Student: The target is the UPF0145 protein BC_1012 from Bacillus cereus: MIVTTTSGIQGKEIIEYIDIVNGEAIMGANIVRDLFASVRDVVGGRAGSYESKLKEARDIAMDEMKELAKQKGANAIVGVDVDYEVVRDGMLMVAVSGTAVRI

The starting binder is an antibody Fv: VH: QVQLVQSGAEVKKPGSSVKVSCKASGGKYDSYAISWVRQAPGQGLEYLGEVDMDWELTNYNKKFKGRVTITADKSTSTAYMELSSLRSEDTAVYYCARSYSIGGLGWQGFEYWGQGTMVTVSS VL: DVVMTQSPLSLPVTLGQPASISCRSSQSVVNKNGIIFLNWFQQRPGQSPRRLIYKASIRSSGVPDRFSGSGSGTDFTLKISRVEAEDVGVYYCMQNLEKPPTFGQGTKLEIK

Structure prediction before any mutation:
Amino acid sequence: MIVTTTSGIQGKEIIEYIDIVNGEAIMGANIVRDLFASVRDVVGGRAGSYESKLKEARDIAMDEMKELAKQKGANAIVGVDVDYEVVRDGMLMVAVSGTAVRI
Amino acid sequence: QVQLVQSGAEVKKPGSSVKVSCKASGGKYDSYAISWVRQAPGQGLEYLGEVDMDWELTNYNKKFKGRVTITADKSTSTAYMELSSLRSEDTAVYYCARSYSIGGLGWQGFEYWGQGTMVTVSS
Amino acid sequence: DVVMTQSPLSLPVTLGQPASISCRSSQSVVNKNGIIFLNWFQQRPGQSPRRLIYKASIRSSGVPDRFSGSGSGTDFTLKISRVEAEDVGVYYCMQNLEKPPTFGQGTKLEIK
């Protein structure tokens, strides 16, 4: 499945605009604390690099969005956006959104 | 793909403790929590607690008032649930369940389940 | 704790007919970002629970599209558009916004 931040896919026509699709993953307060505290060496023994956990959170959110698009009969997602939001209790949400289409 | 394999059935006397293991394997992501849910015969589902495998953070249902201890061994991908001061009312099937968890607890809805471990408490 | 109340508790259904199960929470299970922390599980006789629906309406992988979830706030519904013999079992809703996660009482679906 093609996933792109652009509104279209060059060389391919959008046959159908199906729906808006989303995915979310939540990172715990310990990850958020480590992003601000610069104590990565101490945390590395517990959880590895927090950069790899940020990537995993994004990948989880992206895979959820792709699965929802697939369930709706899409073969591509355009206009993809990735946001990071602090939510309650110091946790971080990775949110992705896009438009599920058929090309 | 994801499999959760639990230790075998146990028969215990009142006042003793039981420790159930749950070994996780497979799946795309490395960050997850193991949760524990029990079901008494003919009854519904009851959450006991959980552990985040990376940070070893725990959350417990306060109904059990410290009788539950949950631990993780990340090197073997195994979580353990220990229930102490057993009573006949603790007779149940104990399930483990897996959720994705990144430095936090309790946001995913128990995506994968183990086979269950029957714990029987009788004199 | 958030109380989850299911209705009905027993649901006899004729094969091929639709089924609907209601779940009500004692407080909202939607966070301030609009994410719904409501899940549905199926437990077939003698088996472990299986997640059907999460975030109120998203089917888990491998779940047939005859299962659908809806609702927001405190009122949620699981629908089966056409009941099949393998759908016999107990269905549970669960919230995981507030700690501890809590389950409904279960709805036993039977073929009549």

How does it sit?

Tutor: All structures and binding effects here are computed, not measured. HC and LC mark the binder's heavy and light chains, each numbered sequentially; unmarked residues are the target's. CDR-H1 lies along the helix from Lys53 to Asp63. CDR-H3 pairs with the Gly28 backbone and touches Ile26 and Ile60, while CDR-L1 rests on strand residues Glu24 and Met93.

Student: HC Ile102 in CDR-H3 makes that backbone bond and touches Met27, Lys53, Glu56 and Ala57. Is predicted binding up, down or flat with HC Ile102→Val?

Tutor: Flat, so the starting design remains the current lead. Valine keeps all but the Glu56 contact, suggesting the extra methyl group is dispensable.

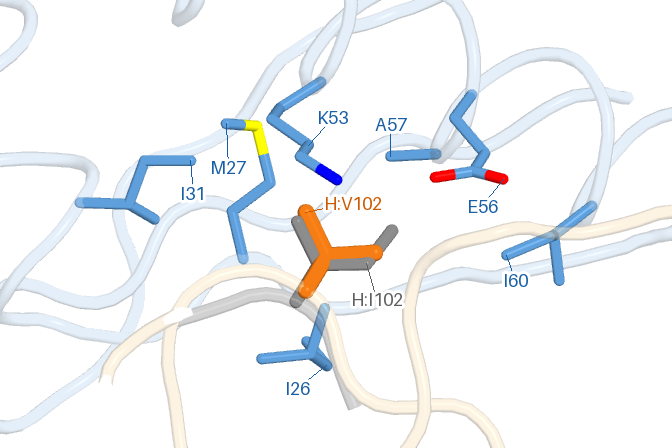
HC Ile102→Val near Met27, Lys53 and Ala57, with the old side chain gray, the new one orange and target residues blue. Only one of the repeated predictions is pictured each time, with dashes for its possible hydrogen bonds; only those that persist from model to model count as bonds in the text.

Student: HC Leu105 in CDR-H3 has no lasting contact. Does HC Leu105→Phe gain or lose affinity?

Tutor: It gains predicted affinity and becomes the current lead. The ring lies against Ile26 and Met91, probably covering hydrophobic strand surface that leucine misses.

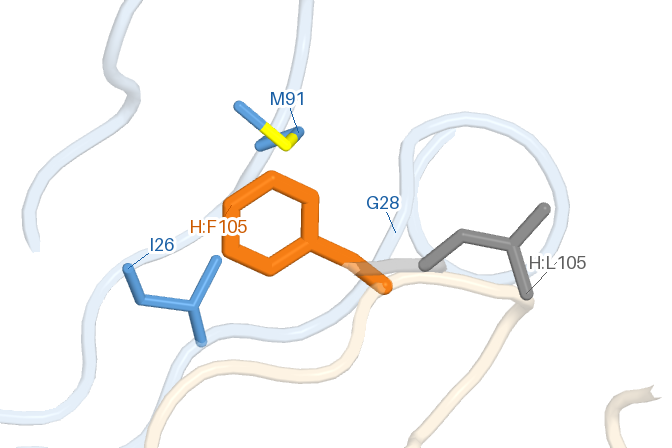
HC Leu105→Phe near Ile26 and Met91.

Student: Describe the effect of HC Trp55→Phe/HC Phe105→Pro/LC Ile35→Leu. In CDR-H2, HC Trp55 touches Ile31 and Tyr50; HC Phe105 covers Ile26 and Met91; LC Ile35 meets Glu24.

Tutor: Predicted affinity holds steady, so the lead stands. Phenylalanine keeps tryptophan's partners, leucine only grazes the target, and proline loses contact. New CDR-H3 contacts with Ala57, Lys53 and Glu24 may compensate.

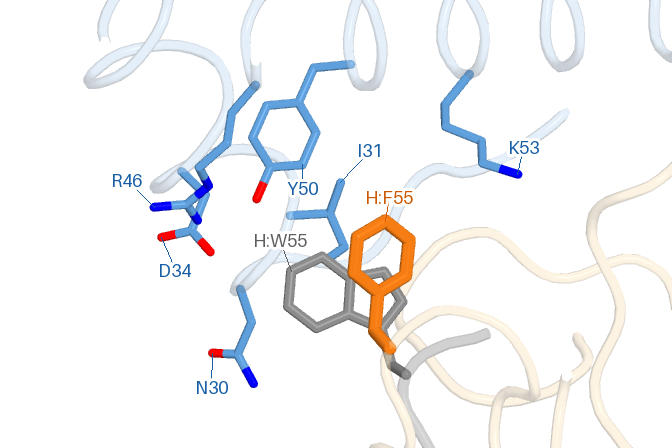
HC Trp55→Phe near Ile31 and Tyr50.

Student: In CDR-L1, LC Asn31 and LC Lys32 lack stable contacts, and LC Asn33 touches Met93. Up, down or flat for LC Asn31→Tyr/LC Lys32→Phe/LC Asn33→Arg?

Tutor: Up, as modelled, and all three carry forward. Tyrosine reaches Ile26 and Arg88, phenylalanine covers Val87 and Met93, and arginine keeps Met93 while forming a salt bridge with Glu85. Both burial and charge pairing may help, but their shares cannot be separated.

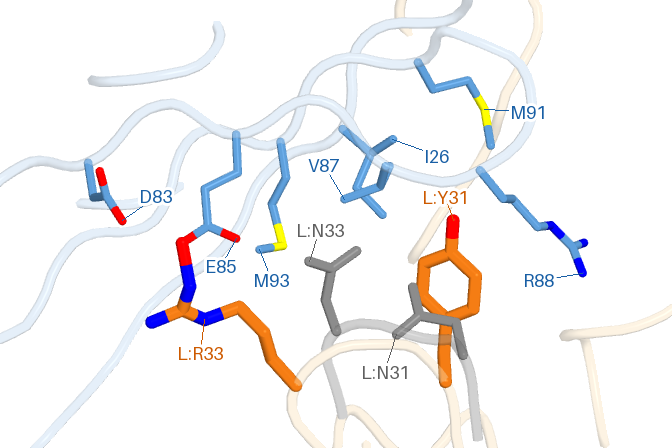
LC Asn33→Arg and LC Asn31→Tyr near Ile26, Glu85 and Arg88.

Student: HC Ile102 now touches Met27, Ile31 and Ala57, HC Phe105 covers Ile26 and Met91, and LC Phe37 grazes Ile26. Does HC Ile102→Ala/HC Phe105→Asn/LC Phe37→Ile gain or lose?

Tutor: Neither; predicted affinity and the lead are unchanged. Alanine retains Met27 and the Gly28 bond, while the new isoleucine makes no stable contact. Asparagine touches Ile26 and hydrogen-bonds to its backbone, perhaps offsetting the lost ring.

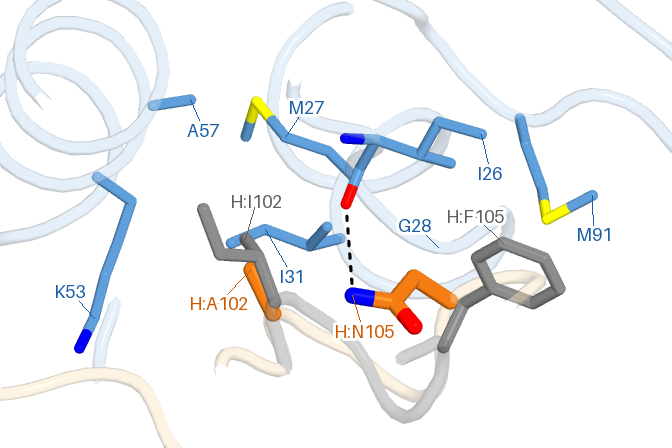
HC Ile102→Ala and HC Phe105→Asn near Ile26, Met27 and Gly28.

Student: HC Tyr100 in CDR-H3 leans on Ile60. What follows from HC Tyr100→Leu?

Tutor: Predicted affinity holds steady, and tyrosine stays. Leucine also reaches Ile60, so that contact seems not to need a ring.

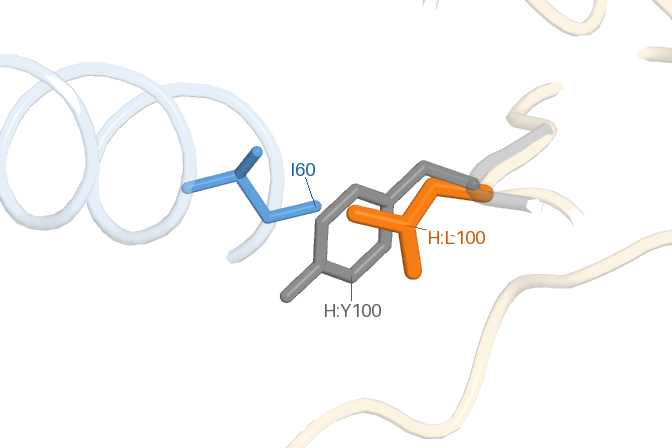
HC Tyr100→Leu beside Ile60.

Student: In CDR-H1, HC Tyr29 lies on Glu56, Asp59, Ile60 and Asp63, hydrogen-bonding to Asp63 and the Asp59 backbone. The HC Asp30 backbone bonds to Glu56. Up, down or flat for HC Tyr29→Phe/HC Asp30→Ser?

Tutor: Flat in the prediction, so neither is kept. Phenylalanine preserves the packing without the hydrogen bonds, and serine adds a side-chain bond to Glu56.

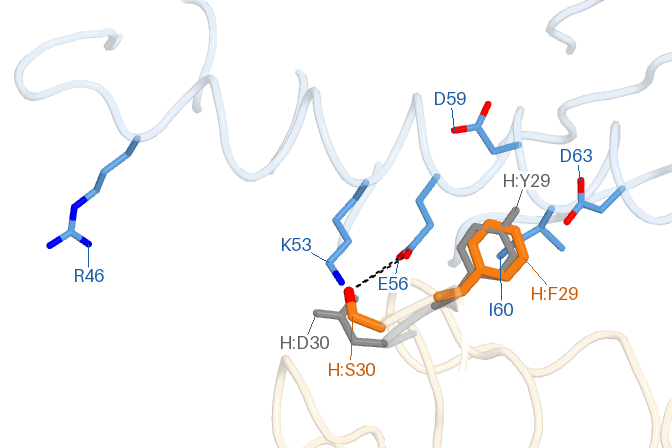
HC Tyr29→Phe/HC Asp30→Ser near Glu56, Asp59, Ile60 and Asp63.

Student: Does HC Tyr29→Phe alone, against that same helix, gain or lose?

Tutor: Neither, by prediction, and the lead stands. The ring keeps its packing partners, so the hydroxyl's bonds apparently add little, perhaps because water can replace them.

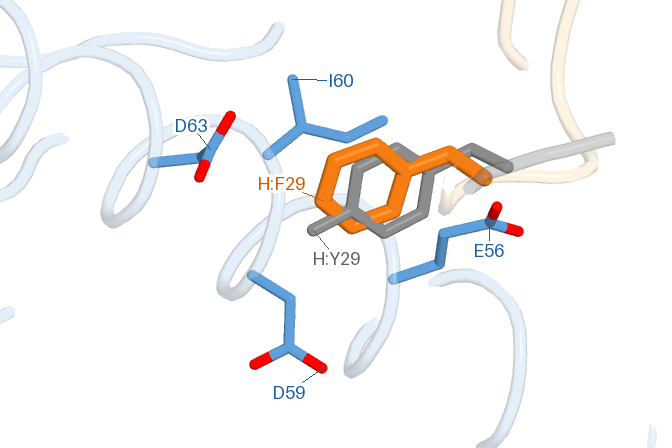
HC Tyr29→Phe near Asp59, Ile60 and Asp63.

Student: And describe HC Asp30→Ser alone, where the backbone holds Glu56.

Tutor: Predicted affinity is level, and aspartate stays. The bond survives, as expected when it comes from the main chain.

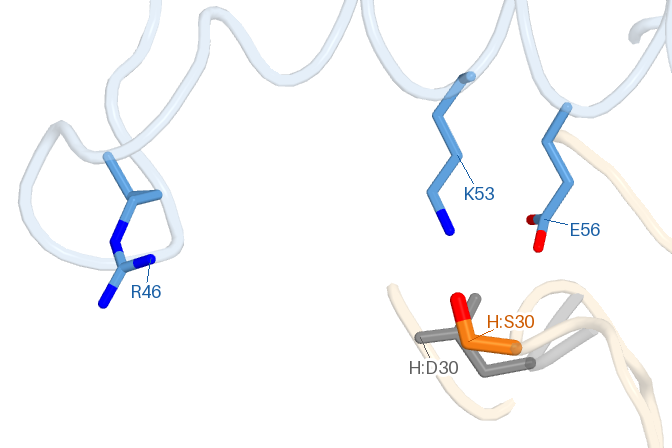
HC Asp30→Ser near Lys53 and Glu56.

Student: HC Phe105 covers Ile26 and Met91, LC Tyr31 touches Ile26 and Arg88, and LC Ile35 meets Glu24. Up, down or flat for HC Phe105→Pro/LC Tyr31→Asn/LC Ile35→Phe?

Tutor: Predicted binding is down, so the variant is dropped. Proline loses contact and asparagine only brushes Ile26 and Met93, though phenylalanine reaches Glu24 and Met93. Since an earlier variant tolerates this proline, the cost may lie in taking both rings off Ile26, but no substitution is isolated.

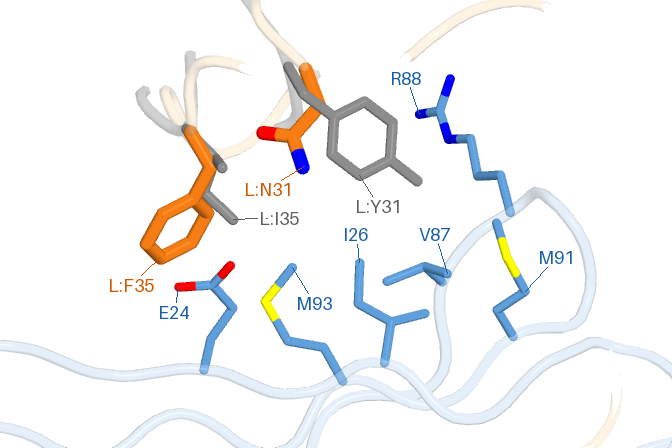
LC Tyr31→Asn and LC Ile35→Phe near Glu24, Ile26, Arg88 and Met93.

Student: In CDR-H3, HC Gly106 has no stable contact and HC Gln108 hydrogen-bonds to Glu64. Does HC Gly106→Pro/HC Gln108→Arg gain or lose?

Tutor: It gains predicted affinity and becomes the current lead. Arginine lies against Glu64 and forms a salt bridge. Proline makes no lasting contact but may stiffen the loop. Either could be responsible.

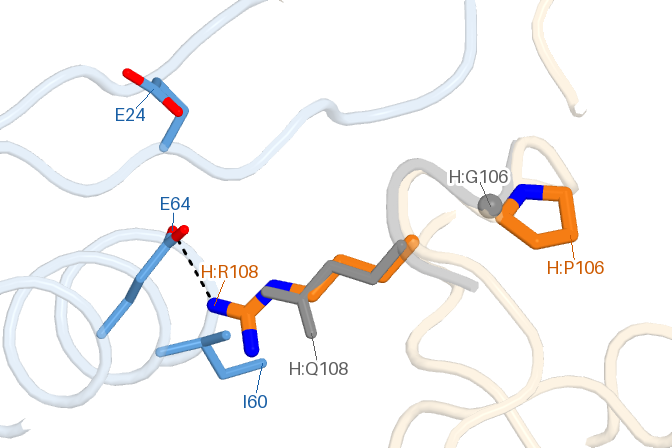
HC Gly106→Pro/HC Gln108→Arg with Glu24, Ile60 and Glu64.

Student: HC Leu57 in CDR-H2 touches Asn30, and HC Phe105 still covers Ile26 and Met91. Describe the change with HC Leu57→Ile/HC Phe105→Tyr.

Tutor: Predicted affinity holds steady, and neither is adopted. Both keep their predecessors' partners, which fits such conservative substitutions.

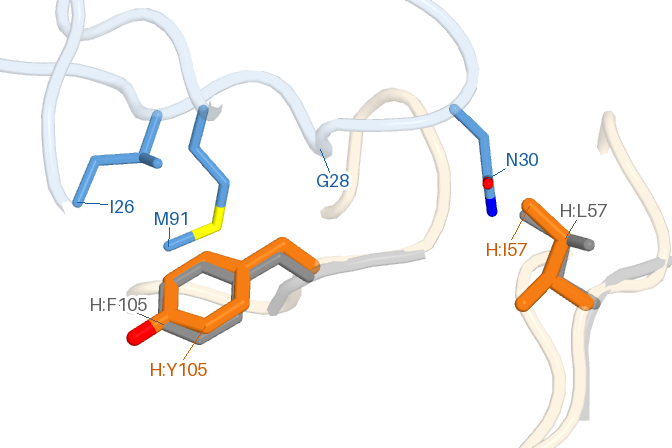
HC Leu57→Ile/HC Phe105→Tyr near Ile26, Asn30 and Met91.

Student: Up, down or flat for HC Phe105→Tyr alone on that patch?

Tutor: Flat, as computed, so phenylalanine stays. Tyrosine covers Ile26 and Met91 too, and its hydroxyl finds no evident partner.

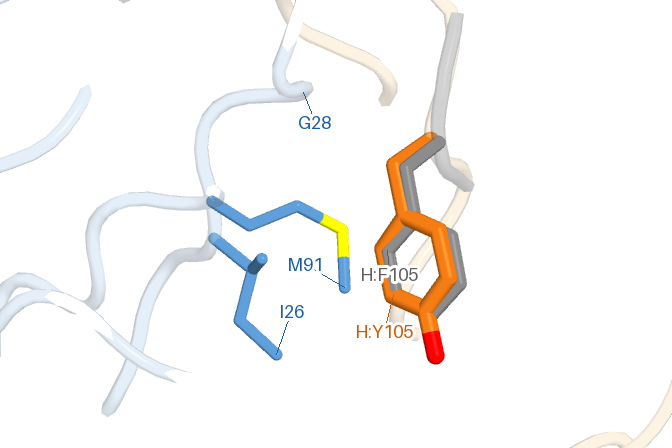
HC Phe105→Tyr near Ile26 and Met91.

Student: HC Trp107 in CDR-H3 touches Ala25, Ile26 and Ile60 and bonds to the Glu24 backbone. Does HC Trp107→Phe gain or lose?

Tutor: Neither is predicted, and the lead stands. The smaller ring keeps the packing, while HC Arg108 picks up a bond to the Glu24 backbone, possibly replacing the indole's.

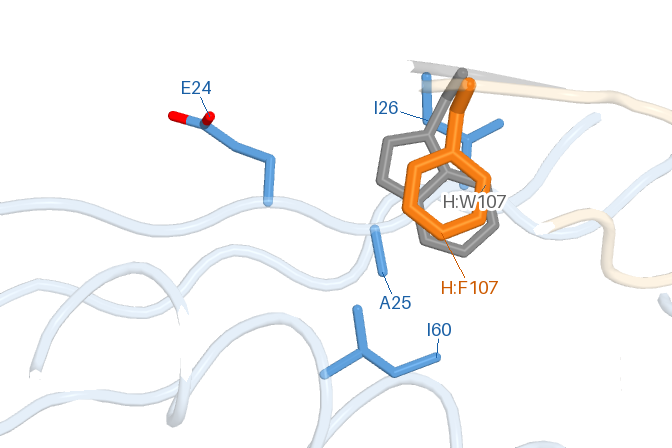
HC Trp107→Phe near Glu24, Ala25, Ile26 and Ile60.

Student: In this lead, HC Tyr29 still lies on the helix, bonded to Asp59 and Asp63. What does HC Tyr29→Phe do here?

Tutor: Predicted affinity again holds steady, and tyrosine stays. The bonds and the Glu56 contact go, but packing against Asp59, Ile60 and Asp63 seems sufficient.

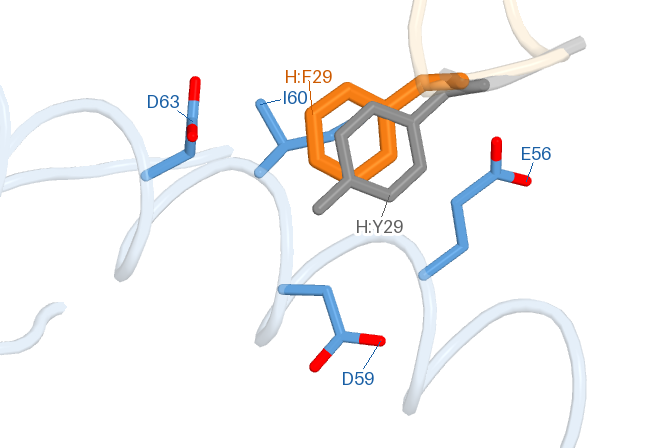
HC Tyr29→Phe with Glu56, Asp59, Ile60 and Asp63.

Student: LC Arg33 forms salt bridges with Asp83 and Glu85, LC Ile35 touches Glu24 and Met93, and framework LC Tyr54 hydrogen-bonds to Glu64. Up, down or flat for LC Arg33→Tyr/LC Ile35→His/LC Tyr54→Lys?

Tutor: Sharply down in the prediction, so the lead is retained. Tyrosine bonds to Glu85 and touches Val87 and Met93, histidine keeps isoleucine's partners, and lysine pairs with Glu64. Losing arginine's salt bridges is a plausible cause, though the other substitutions may contribute, and HC Phe105 also slips off Met91.

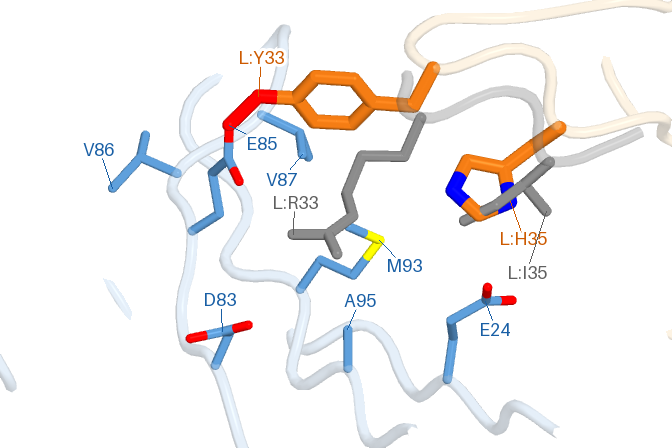
LC Arg33→Tyr and LC Ile35→His near Glu24, Asp83, Glu85 and Met93.

Student: LC Tyr31 touches Ile26, Val87 and Arg88, bonding to the Arg88 backbone, and HC Phe105 covers Ile26 and Met91. Does HC Phe105→Trp/LC Tyr31→Trp gain or lose?

Tutor: Neither; modelled affinity is unchanged, as is the lead. Both keep their packing, and LC Trp31 adds Met91 but lacks the backbone bond. Larger rings seem to fit without benefit.

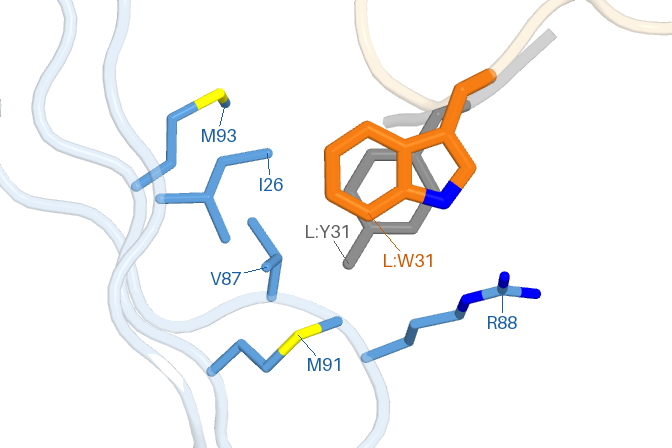
LC Tyr31→Trp near Ile26, Val87, Arg88 and Met91.

Student: LC Tyr31 has those same partners, HC Trp55 touches Ile31 and Tyr50, and HC Tyr100 meets Ile60. Describe HC Trp55→Phe/HC Tyr100→Gln/LC Tyr31→Leu.

Tutor: Predicted affinity holds steady, and the lead stays. Phenylalanine touches Ile31 and Lys53, glutamine skims Ile60, and leucine keeps only Arg88. Despite some new packing elsewhere, the contacts don't readily explain this tolerance.

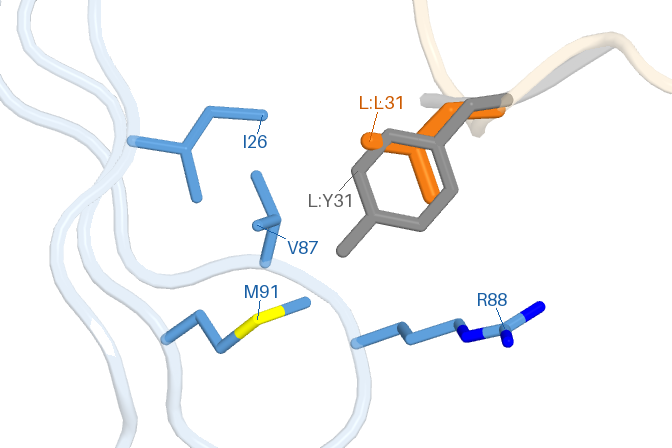
LC Tyr31→Leu near Ile26, Val87 and Arg88.

Student: HC Arg108 has its salt bridge with Glu64. Up, down or flat for HC Arg108→Gln?

Tutor: Flat, as modelled, and arginine stays. Glutamine hydrogen-bonds to Glu64 instead. The earlier gain may therefore owe more to HC Pro106 than to the charge.

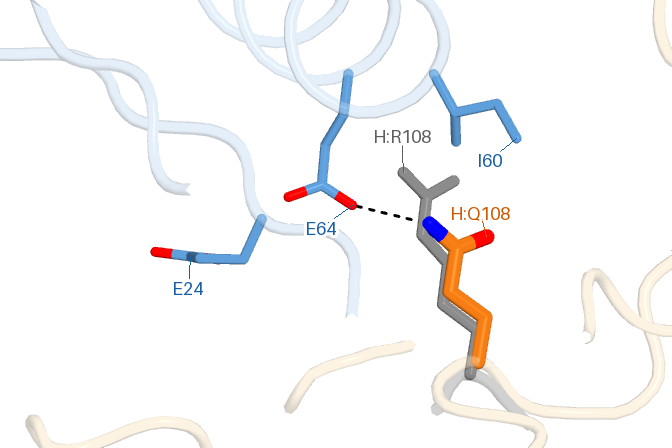
HC Arg108→Gln near Glu24, Ile60 and Glu64.

Student: Which design is best overall?

Tutor: The current lead, predicted to bind far better than the start. It carries HC Leu105→Phe/HC Gly106→Pro/HC Gln108→Arg and LC Asn31→Tyr/LC Lys32→Phe/LC Asn33→Arg.

Its sequence is: VH: QVQLVQSGAEVKKPGSSVKVSCKASGGKYDSYAISWVRQAPGQGLEYLGEVDMDWELTNYNKKFKGRVTITADKSTSTAYMELSSLRSEDTAVYYCARSYSIGGFPWRGFEYWGQGTMVTVSS VL: DVVMTQSPLSLPVTLGQPASISCRSSQSVVYFRGIIFLNWFQQRPGQSPRRLIYKASIRSSGVPDRFSGSGSGTDFTLKISRVEAEDVGVYYCMQNLEKPPTFGQGTKLEIK

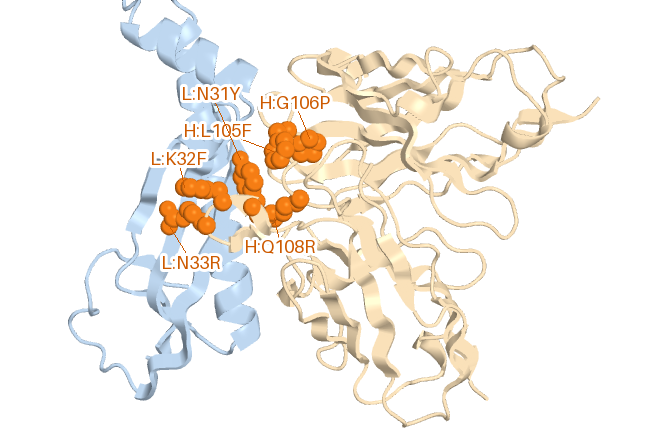
The final complex, with the target pale blue, the binder pale orange and side chains that differ from the start as orange spheres.

Student: What does this target want from a binder?

Tutor: The predictions favor covering the hydrophobic strand surface around Ile26, Val87 and Met91, with rings at HC 105 and probably LC 31 and LC 32. They also appear to favor arginine at LC 33, facing Asp83 and Glu85, and proline at HC 106, with either arginine or glutamine at HC 108 to meet Glu64.

The rest of the interface is more forgiving. HC 29 and HC 107 supply rings around Ile60, and phenylalanine serves at either. HC 102 keeps its backbone bond to Gly28 even with smaller side chains.

Extra hydroxyls and larger rings bring no predicted gain where tried. Avoid stripping the rings from HC 105 and LC 31 together, and especially replacing LC Arg33 while putting histidine at LC 35 and lysine at LC 54. Both warnings come from combined substitutions, so neither singles out one residue.